The target is a phage tail protein, or possibly one domain of it. Its site consists of several strands and the loops beside them, and the binder is an antibody Fv.

Target sequence: MPGTGITTLAFGAFPGKTDATIAVTGQTGIVAGSLVEAWIRLIATSQHSADEHLVEELEIRAGNIVAGTGFTIYGITRSKTRLYGDWTVSWAWS

Starting design: VH: QVQLLESGGKLVKPGGSLRLSCAASGFTFSKSLMIWIRQAPGKGLEWISYINADGSYIIYADSLMGRFTISRDNAKNSLYLQMNSLRTEDTAVYYCARLFLGLVNIDDPEGNEDHWGQGTLVTVSS VL: DIVMTQSPLSLPVTPGEPASISCRSSQSYDPFNLNPNLEWYLQKPGQSPQLLIYLVSNRASGVPDRFSGSGSGTDFTLKISRVEAEDAGVYYCMQRNGELGTFGGGTKVEIK

The two are predicted to dock like this:
Amino acid sequence: MPGTGITTLAFGAFPGKTDATIAVTGQTGIVAGSLVEAWIRLIATSQHSADEHLVEELEIRAGNIVAGTGFTIYGITRSKTRLYGDWTVSWAWS
Amino acid sequence: QVQLLESGGKLVKPGGSLRLSCAASGFTFSKSLMIWIRQAPGKGLEWISYINADGSYIIYADSLMGRFTISRDNAKNSLYLQMNSLRTEDTAVYYCARLFLGLVNIDDPEGNEDHWGQGTLVTVSS
Amino acid sequence: DIVMTQSPLSLPVTPGEPASISCRSSQSYDPFNLNPNLEWYLQKPGQSPQLLIYLVSNRASGVPDRFSGSGSGTDFTLKISRVEAEDAGVYYCMQRNGELGTFGGGTKVEIK
Repeated sequence: MPGTGITTLAFGAFPGKTDATIAVTGQTGIVAGSLVEAWIRLIATSQHSADEHLVEELEIRAGNIVAGTGFTIYGITRSKTRLYGDWTVSWAWS
Repeated sequence: QVQLLESGGKLVKPGGSLRLSCAASGFTFSKSLMIWIRQAPGKGLEWISYINADGSYIIYADSLMGRFTISRDNAKNSLYLQMNSLRTEDTAVYYCARLFLGLVNIDDPEGNEDHWGQGTLVTVSS
Repeated sequence: DIVMTQSPLSLPVTPGEPASISCRSSQSYDPFNLNPNLEWYLQKPGQSPQLLIYLVSNRASGVPDRFSGSGSGTDFTLKISRVEAEDAGVYYCMQRNGELGTFGGGTKVEIK
């Protein structure tokens, strides 16, 4: 069964970090060959407005599938500039 | 704090059967993927099976040729391996493990670590 | 199926000296080189294996900073900057295909 959801990617308190990860679990239908994707959503967090989510510095990827369990969302800064706080991301797999 | 205790390893004859158990404590067993890994004497490590948290996804190594069955009882915090049609090449120490697998969870730091039992020796010999 | 090849098979090391262990996989599981599923384990004599490195280069909890991992594609390396007596044992790399993991054959590190 395909899955979708929304979560937050936490870079921590200022001054933050250059990368962050979050596991998506409870995905009992995911298999090794599943396609996974994640992307930024323009939805505010307590630290960042919806417009701030138009952030070119933040690259979001999905990978590290563990069949029957879930996968990992990665946030990486393009120039190693630090980001801080929570960023809203969507994910999907099929 | 986290404990995984294997039991049931003993000497059996070829063609025999044996059931291994693993008692878990110190973590939320019902939310954990569990794994059996074996090590033949003087040899390396081999993943042989895993089972996801609710038991809905189970995988076996092809080398087992359908002879083993993994199961879990989340009410008893227990993992099992039923081993049938045993062969001499199944002689090994069998480890029960909860592997981290890079699934970082900031709300459950116990899940961000590997935990292995001490192993139980199965000897298959005439 | 992934085949993991480790070298050397045996590595005698003088305490205080560096050590380097190589692991080669038969295929890349991470074709975009983002976060390969490559882990390193140590099995000390008479003990269960313990995780040292996950996702190529991340040290597991409690692992000293003298251990470092690197690599990409099909070629991976574990380095120990200054070997100590407690580092003796067999080192295994392991790569996953999203289901089962495959261990390398092991590298025995002996302290001279």

Binder residues are marked VH or VL and numbered sequentially along each chain; unmarked residues are the target's. At the start, the heavy and light chains meet around the Asn64–Gly68 loop, with outlying contacts at Ala23, Ala32, Arg61 and Tyr74. All structures and binding changes here come from computer prediction, not measurement. Each trial is compared with the best design so far, called the parent sequence.

Problem: In which direction does VH Leu103Tyr shift affinity?

Solution: Sharply downward, by the prediction. Leucine in CDR-H3 rests against Ala23 and Val66, whereas the tyrosine variant has no reliable pose. A larger ring with a polar tip may fit this nonpolar patch poorly.

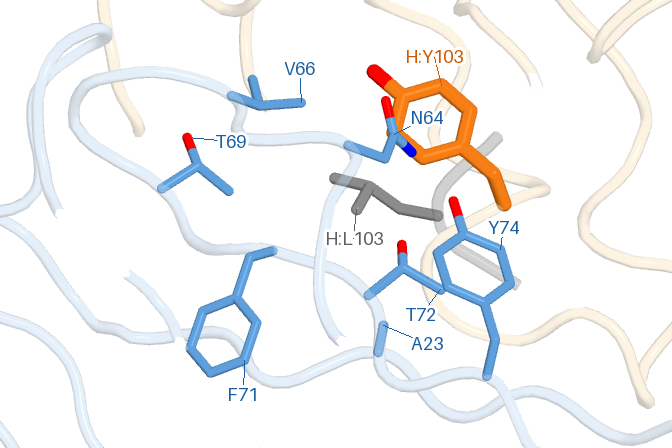
VH Leu103Tyr laid onto the parent's pose near Ala23 and Val66, with the old side chain gray, the new one orange and target residues blue. Dashes in these pictures mark polar contacts in a single prediction; the text follows the consensus of the predictions, so the two can differ.

Problem: Would VH Leu101Ile give a firmer hold?

Solution: No, the predicted hold is far weaker. This CDR-H3 leucine touches Val66 and hydrogen bonds to Asn64 through its backbone. With isoleucine, the complex cannot be placed confidently. Both are equally greasy, so moving the branch closer to the backbone is the likely trouble.

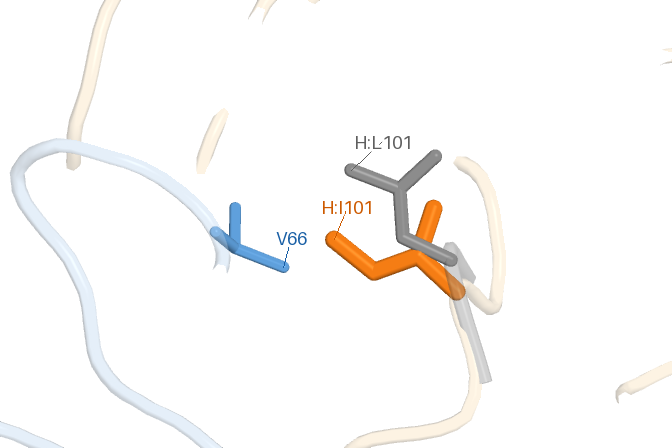
VH Leu101Ile beside Val66.

Problem: Does VL Gly98Thr compromise binding?

Solution: Yes, predicted binding suffers. Glycine in CDR-L3 makes a backbone-to-backbone hydrogen bond with Ala67. Threonine keeps no consistent contact and the pose shifts, perhaps because its branched side chain hinders that close approach.

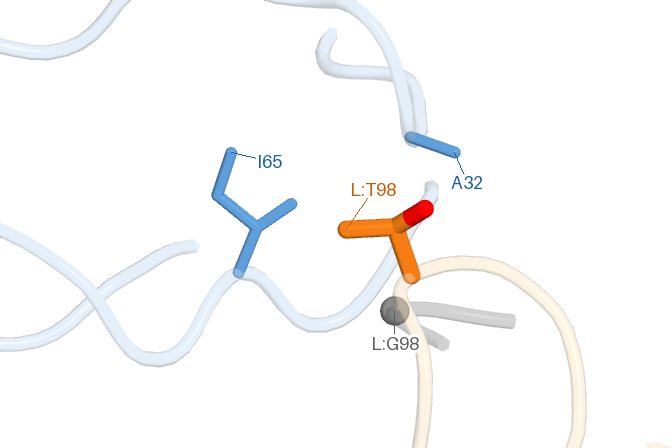
VL Gly98Thr near Ala32 and Ile65.

Problem: Which way does VH Tyr50Lys move affinity?

Solution: Predicted affinity falls steeply. The CDR-H2 tyrosine hydrogen bonds to the Ala67 backbone, and the lysine variant finds no dependable pose. A flexible, charged chain is probably a poor substitute for a rigid ring against this uncharged loop.

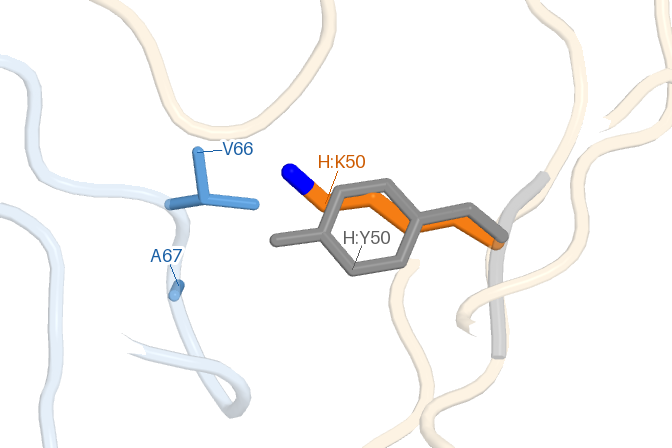
VH Tyr50Lys laid onto the parent's pose beside Val66 and Ala67.

Problem: Would the binder grip more tightly with VH Tyr50His?

Solution: No, it is expected to grip less tightly. The bond to Ala67 disappears, and histidine makes no lasting contact instead. It has a ring and can hydrogen bond, but may be too short to reach.

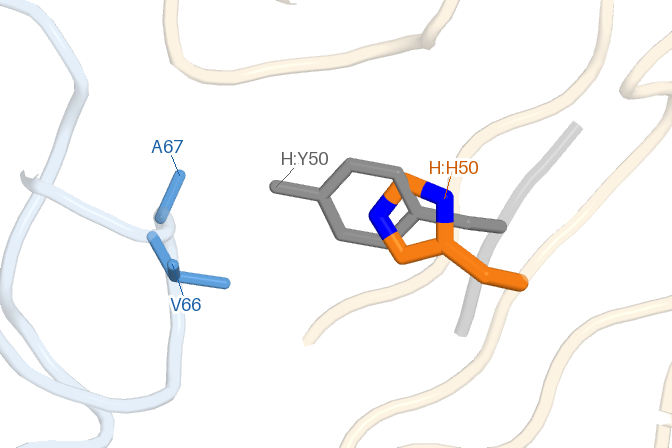
VH Tyr50His beside Val66 and Ala67.

Problem: Is binding harmed by VL Glu99Ile?

Solution: Yes, badly, in the model. Glutamate in CDR-L3 lies against Ala32, while isoleucine leaves the pose uncertain. A greasy residue might seem a natural partner for alanine, and this contact alone does not explain the loss.

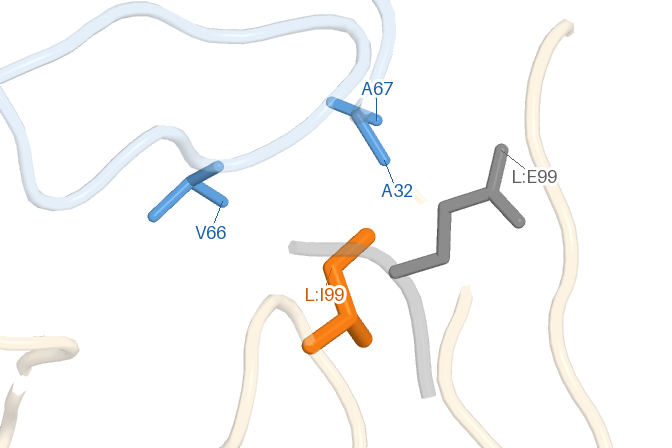
VL Glu99Ile near Ala32, Val66 and Ala67.

Problem: Where does affinity go with VH Tyr50Leu and VL Leu34Ile together?

Solution: Far down, according to the prediction. VH Tyr50 bonds to Ala67 and VL Leu34, in CDR-L1, leans on Arg61; neither replacement keeps a stable contact. VH Asn52 also stops packing against Gly68. Leucine lacks tyrosine's hydroxyl, but the blame cannot be divided between the two changes.

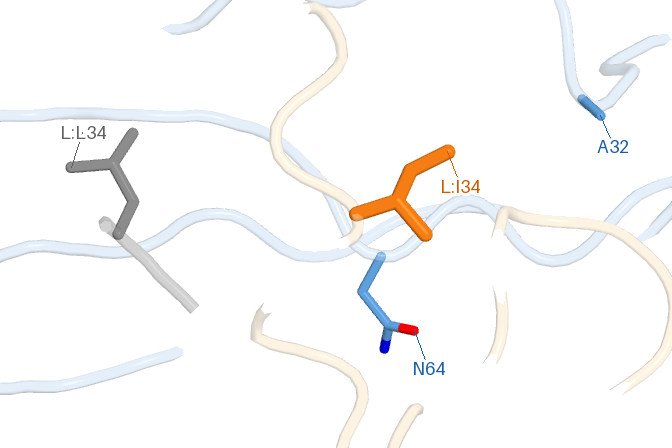
VL Leu34Ile near Ala32 and Asn64, with the parent laid onto the new pose.

Problem: Would VH Ser56Ile with VH Tyr57Ile strengthen the hold?

Solution: No, the computed hold weakens. In CDR-H2, VH Ser56 only grazes Thr28, and isoleucine there has no regular partner. VH Ile57 still covers Ala67 and Gly68 as tyrosine does. The contacts change too little to show which replacement costs more.

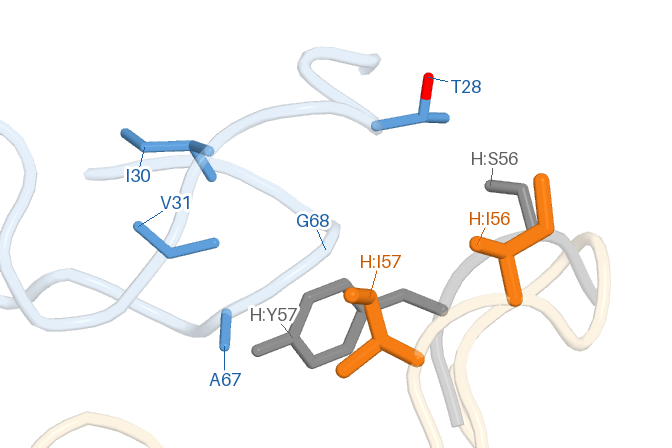
VH Ser56Ile and VH Tyr57Ile near Thr28, Ala67 and Gly68.

Problem: Does VH Tyr57Leu impair binding?

Solution: No, predicted binding is about the same, and the parent sequence stays. Leucine lies over Ala67 and Gly68 just as tyrosine does. This suggests that the position supplies a nonpolar cover and needs neither the ring nor the hydroxyl.

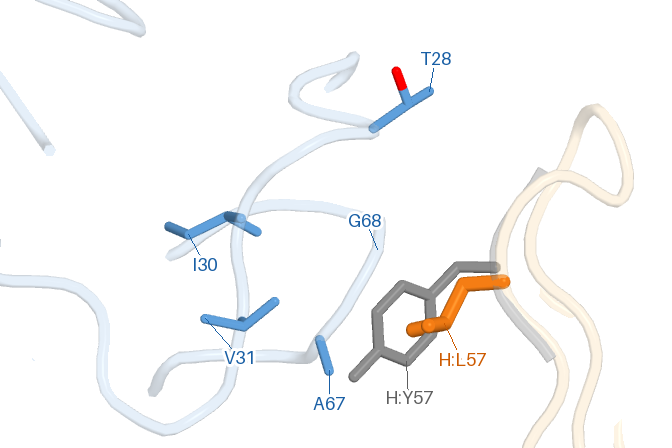
VH Tyr57Leu beside Ala67 and Gly68.

Problem: In which direction do VH Tyr50Ile and VL Leu34Tyr together push affinity?

Solution: Strongly downward, the model says. The parent's contacts with Ala67 and Arg61 give way to a complex with no trustworthy pose. Neither change is isolated, though every variant lacking VH Tyr50 so far has fared worse.

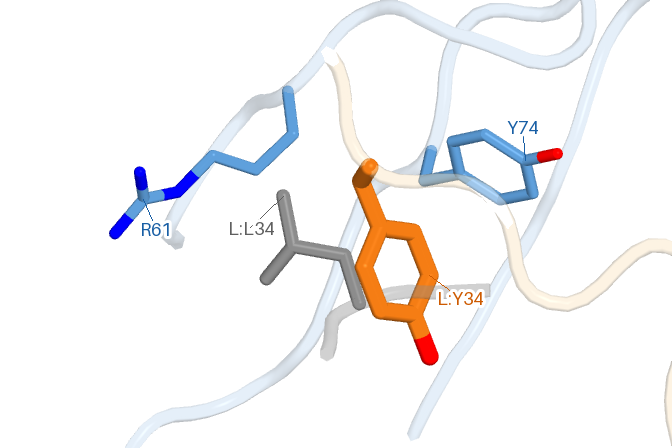
VL Leu34Tyr laid onto the parent's pose near Arg61 and Tyr74.

Problem: Would VH Tyr57Trp hold the target more firmly?

Solution: No, less firmly, as modelled. Tryptophan keeps the contacts with Ala67 and Gly68 and also reaches Val31. Touching more of the target is evidently not enough; the double ring may be too bulky to settle comfortably.

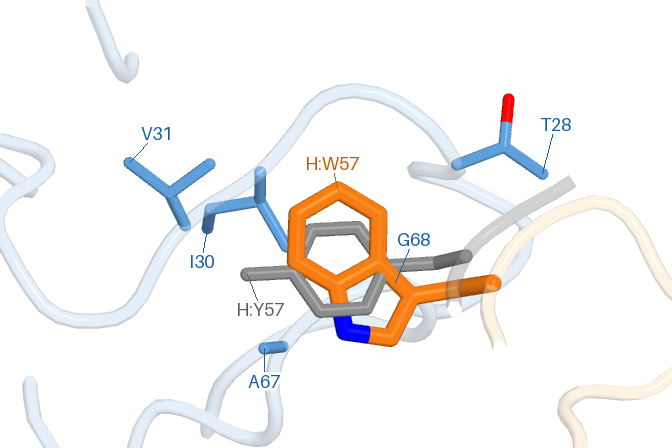
VH Tyr57Trp near Val31, Ala67 and Gly68.

Problem: Does VL Arg96Phe compromise binding?

Solution: No, it strengthens predicted binding, and this variant becomes the parent sequence. Arginine in CDR-L3 hydrogen bonds to Asn64, whereas phenylalanine presses against Val66. Covering that greasy side chain is plausibly worth more than the lost bond, and it avoids holding a charge in the interface.

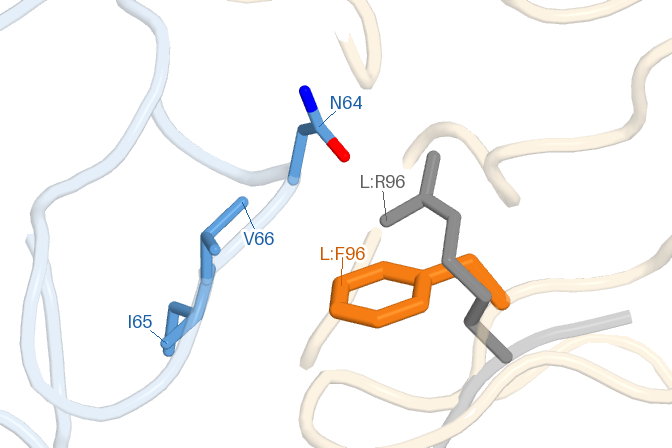
VL Arg96Phe beside Asn64, Ile65 and Val66.

Problem: Which way does affinity move with VL Leu55Val and VL Asn97Glu?

Solution: It is predicted to drop a long way. VL Leu55 in CDR-L2 rests on Asn64, but the shorter valine only brushes Tyr74. In CDR-L3, asparagine skims Ala32, and glutamate skims both Ala32 and Ile65. VL Gly98 gains a backbone bond with Ile65, while VH Leu33 loses its packing against Thr69 and VH Tyr50 its hydrogen bond to it. The disturbance spans both chains and could stem from either replacement.

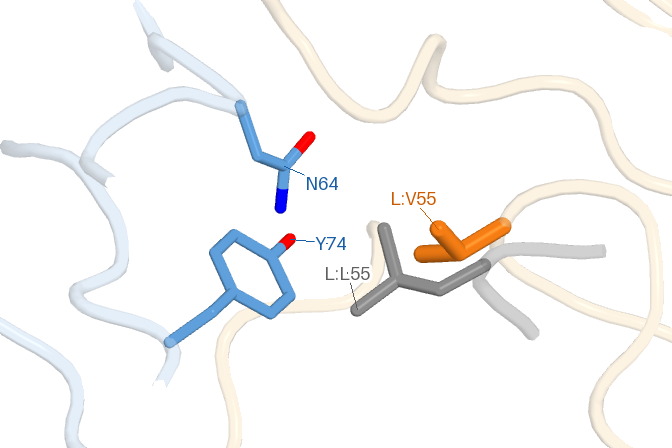
VL Leu55Val near Asn64 and Tyr74.

Problem: Would VH Asn52Asp make for a tighter grip?

Solution: No, the expected grip is much looser. This CDR-H2 asparagine sits against Gly68 and hydrogen bonds to its backbone; with aspartate, no convincing pose emerges. Aspartate has nearly the same shape but is charged and cannot donate a hydrogen bond, which probably matters beside a backbone carbonyl.

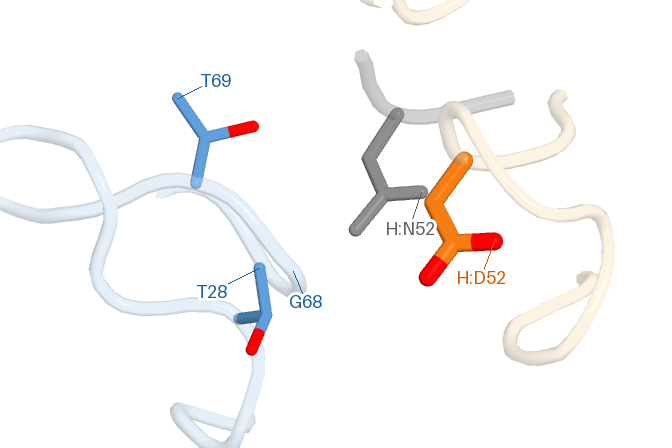
VH Asn52Asp near Thr28, Gly68 and Thr69.

Problem: Is binding weakened by VH Tyr57Gln?

Solution: Yes, the prediction is weaker. Glutamine gives up covering Ala67 and Gly68 and hydrogen bonds to the Ile30 backbone. VH Leu103 picks up Thr69 and Gly70, but VH Leu33 loses Thr69, and VH Tyr50 loses both Val66 and its bond to Thr69. The new polar contact seems a poor trade for that hold on the loop.

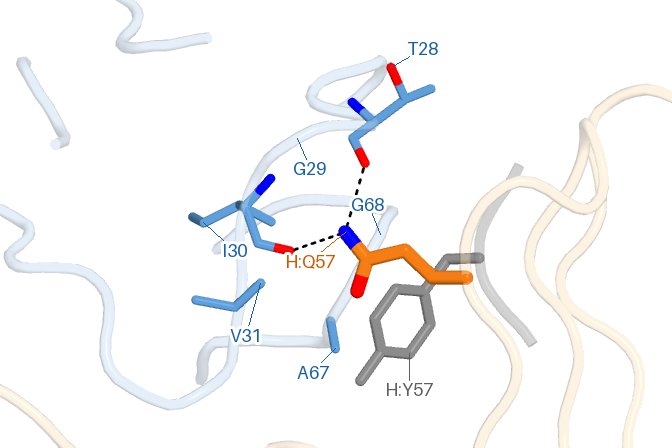
VH Tyr57Gln near Ile30, Ala67 and Gly68.

Problem: In which direction do VH Ser56Ala and VL Phe96Val shift affinity?

Solution: Downward, as computed. Alanine loses serine's faint touch on Thr28, and valine loses phenylalanine's contact with Val66, although VL Asn37 now meets Asn64. Valine is probably too short to do the ring's job, but the paired change leaves that unproven.

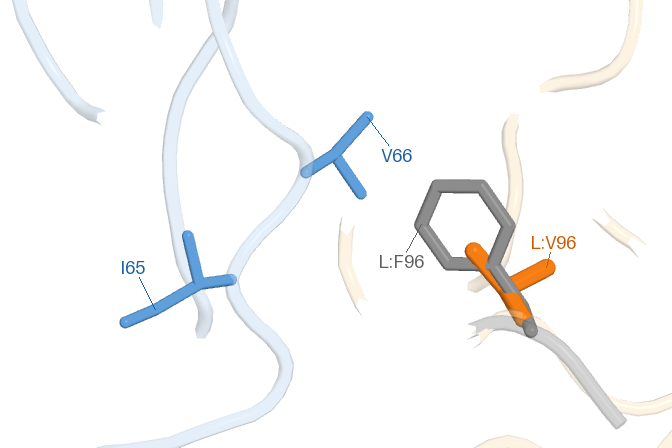
VL Phe96Val near Ile65 and Val66.

Problem: Would the binder hold on more firmly with VL Gly98Met?

Solution: No, the predicted hold is about as firm as before, so the parent sequence stays. Methionine preserves the backbone bond with Ala67 and adds packing against Ala32 and Ile65. Glycine is thus not essential. An unbranched chain may fit where threonine does not, though threonine was tried in an earlier parent.

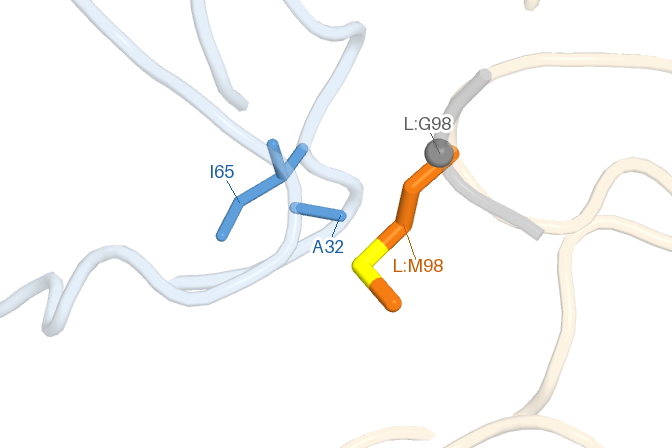
VL Gly98Met beside Ala32 and Ile65.

Problem: Do VH Phe100Met and VH Ile106Glu together compromise binding?

Solution: No, predicted binding improves, and both enter the parent sequence. Both lie in CDR-H3. Neither phenylalanine nor methionine touches the target consistently, and glutamate gives up isoleucine's contact with Ile22. These contacts do not explain the gain. A change in the loop's shape is possible, but neither replacement can be credited alone.

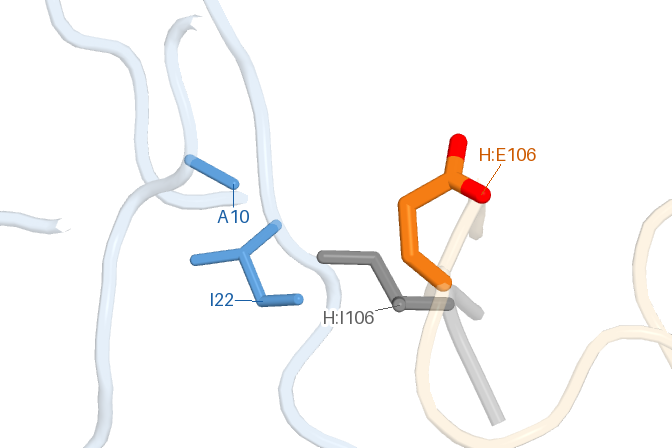
VH Ile106Glu near Ala10 and Ile22.

The best design overall carries VL Arg96Phe, VH Phe100Met and VH Ile106Glu. It is predicted to bind better than the starting design, with moderate confidence in the modelled interface.

Final design: VH: QVQLLESGGKLVKPGGSLRLSCAASGFTFSKSLMIWIRQAPGKGLEWISYINADGSYIIYADSLMGRFTISRDNAKNSLYLQMNSLRTEDTAVYYCARLMLGLVNEDDPEGNEDHWGQGTLVTVSS VL: DIVMTQSPLSLPVTPGEPASISCRSSQSYDPFNLNPNLEWYLQKPGQSPQLLIYLVSNRASGVPDRFSGSGSGTDFTLKISRVEAEDAGVYYCMQFNGELGTFGGGTKVEIK

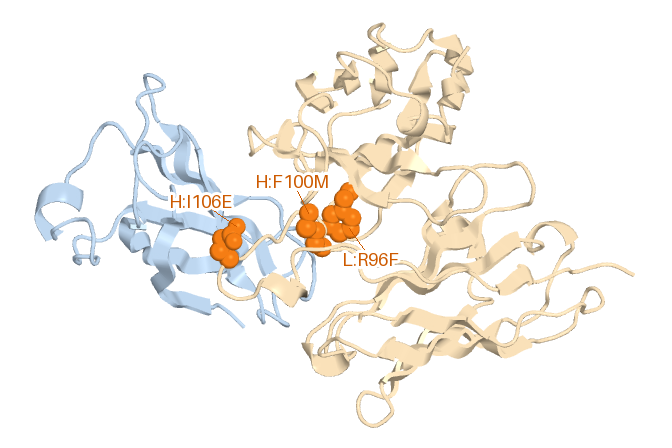
The whole final complex, with the target pale blue, the binder pale orange and the side chains that differ from the start as orange spheres.

What does this target want? The predictions favor a binder that surrounds Val66 with nonpolar side chains and hydrogen bonds to the loop around it. VH Leu101, VH Leu103, VH Tyr50 and VL Phe96 all pack against Val66. VH Tyr50 also bonds to Ala67 and Thr69, VH Asn52 to Gly68, and the backbones of VH Leu101 and VL Gly98 to Asn64 and Ala67, respectively. Along the strands, the backbones of VH Gly102 and VH Val104 bond to Thr72 and Ala23, while VL Leu34 and VL Asn35 rest on Arg61 and Tyr74.

The favored side chains are tyrosine at VH 50, a neutral amide at VH 52, leucines at VH 101 and VH 103, and a nonpolar ring at VL 96. VL Glu99 and the pair VH Met100 and VH Glu106 are worth keeping, though the reasons are unclear. There is some freedom at VH 57, which takes tyrosine or leucine, and at VL 98, which takes glycine or methionine. The predictions argue against new charges at VH 50 or VH 52, branching next to the backbone at VH 101, VL 98 or VL 99, and larger rings at VH 57 or VH 103.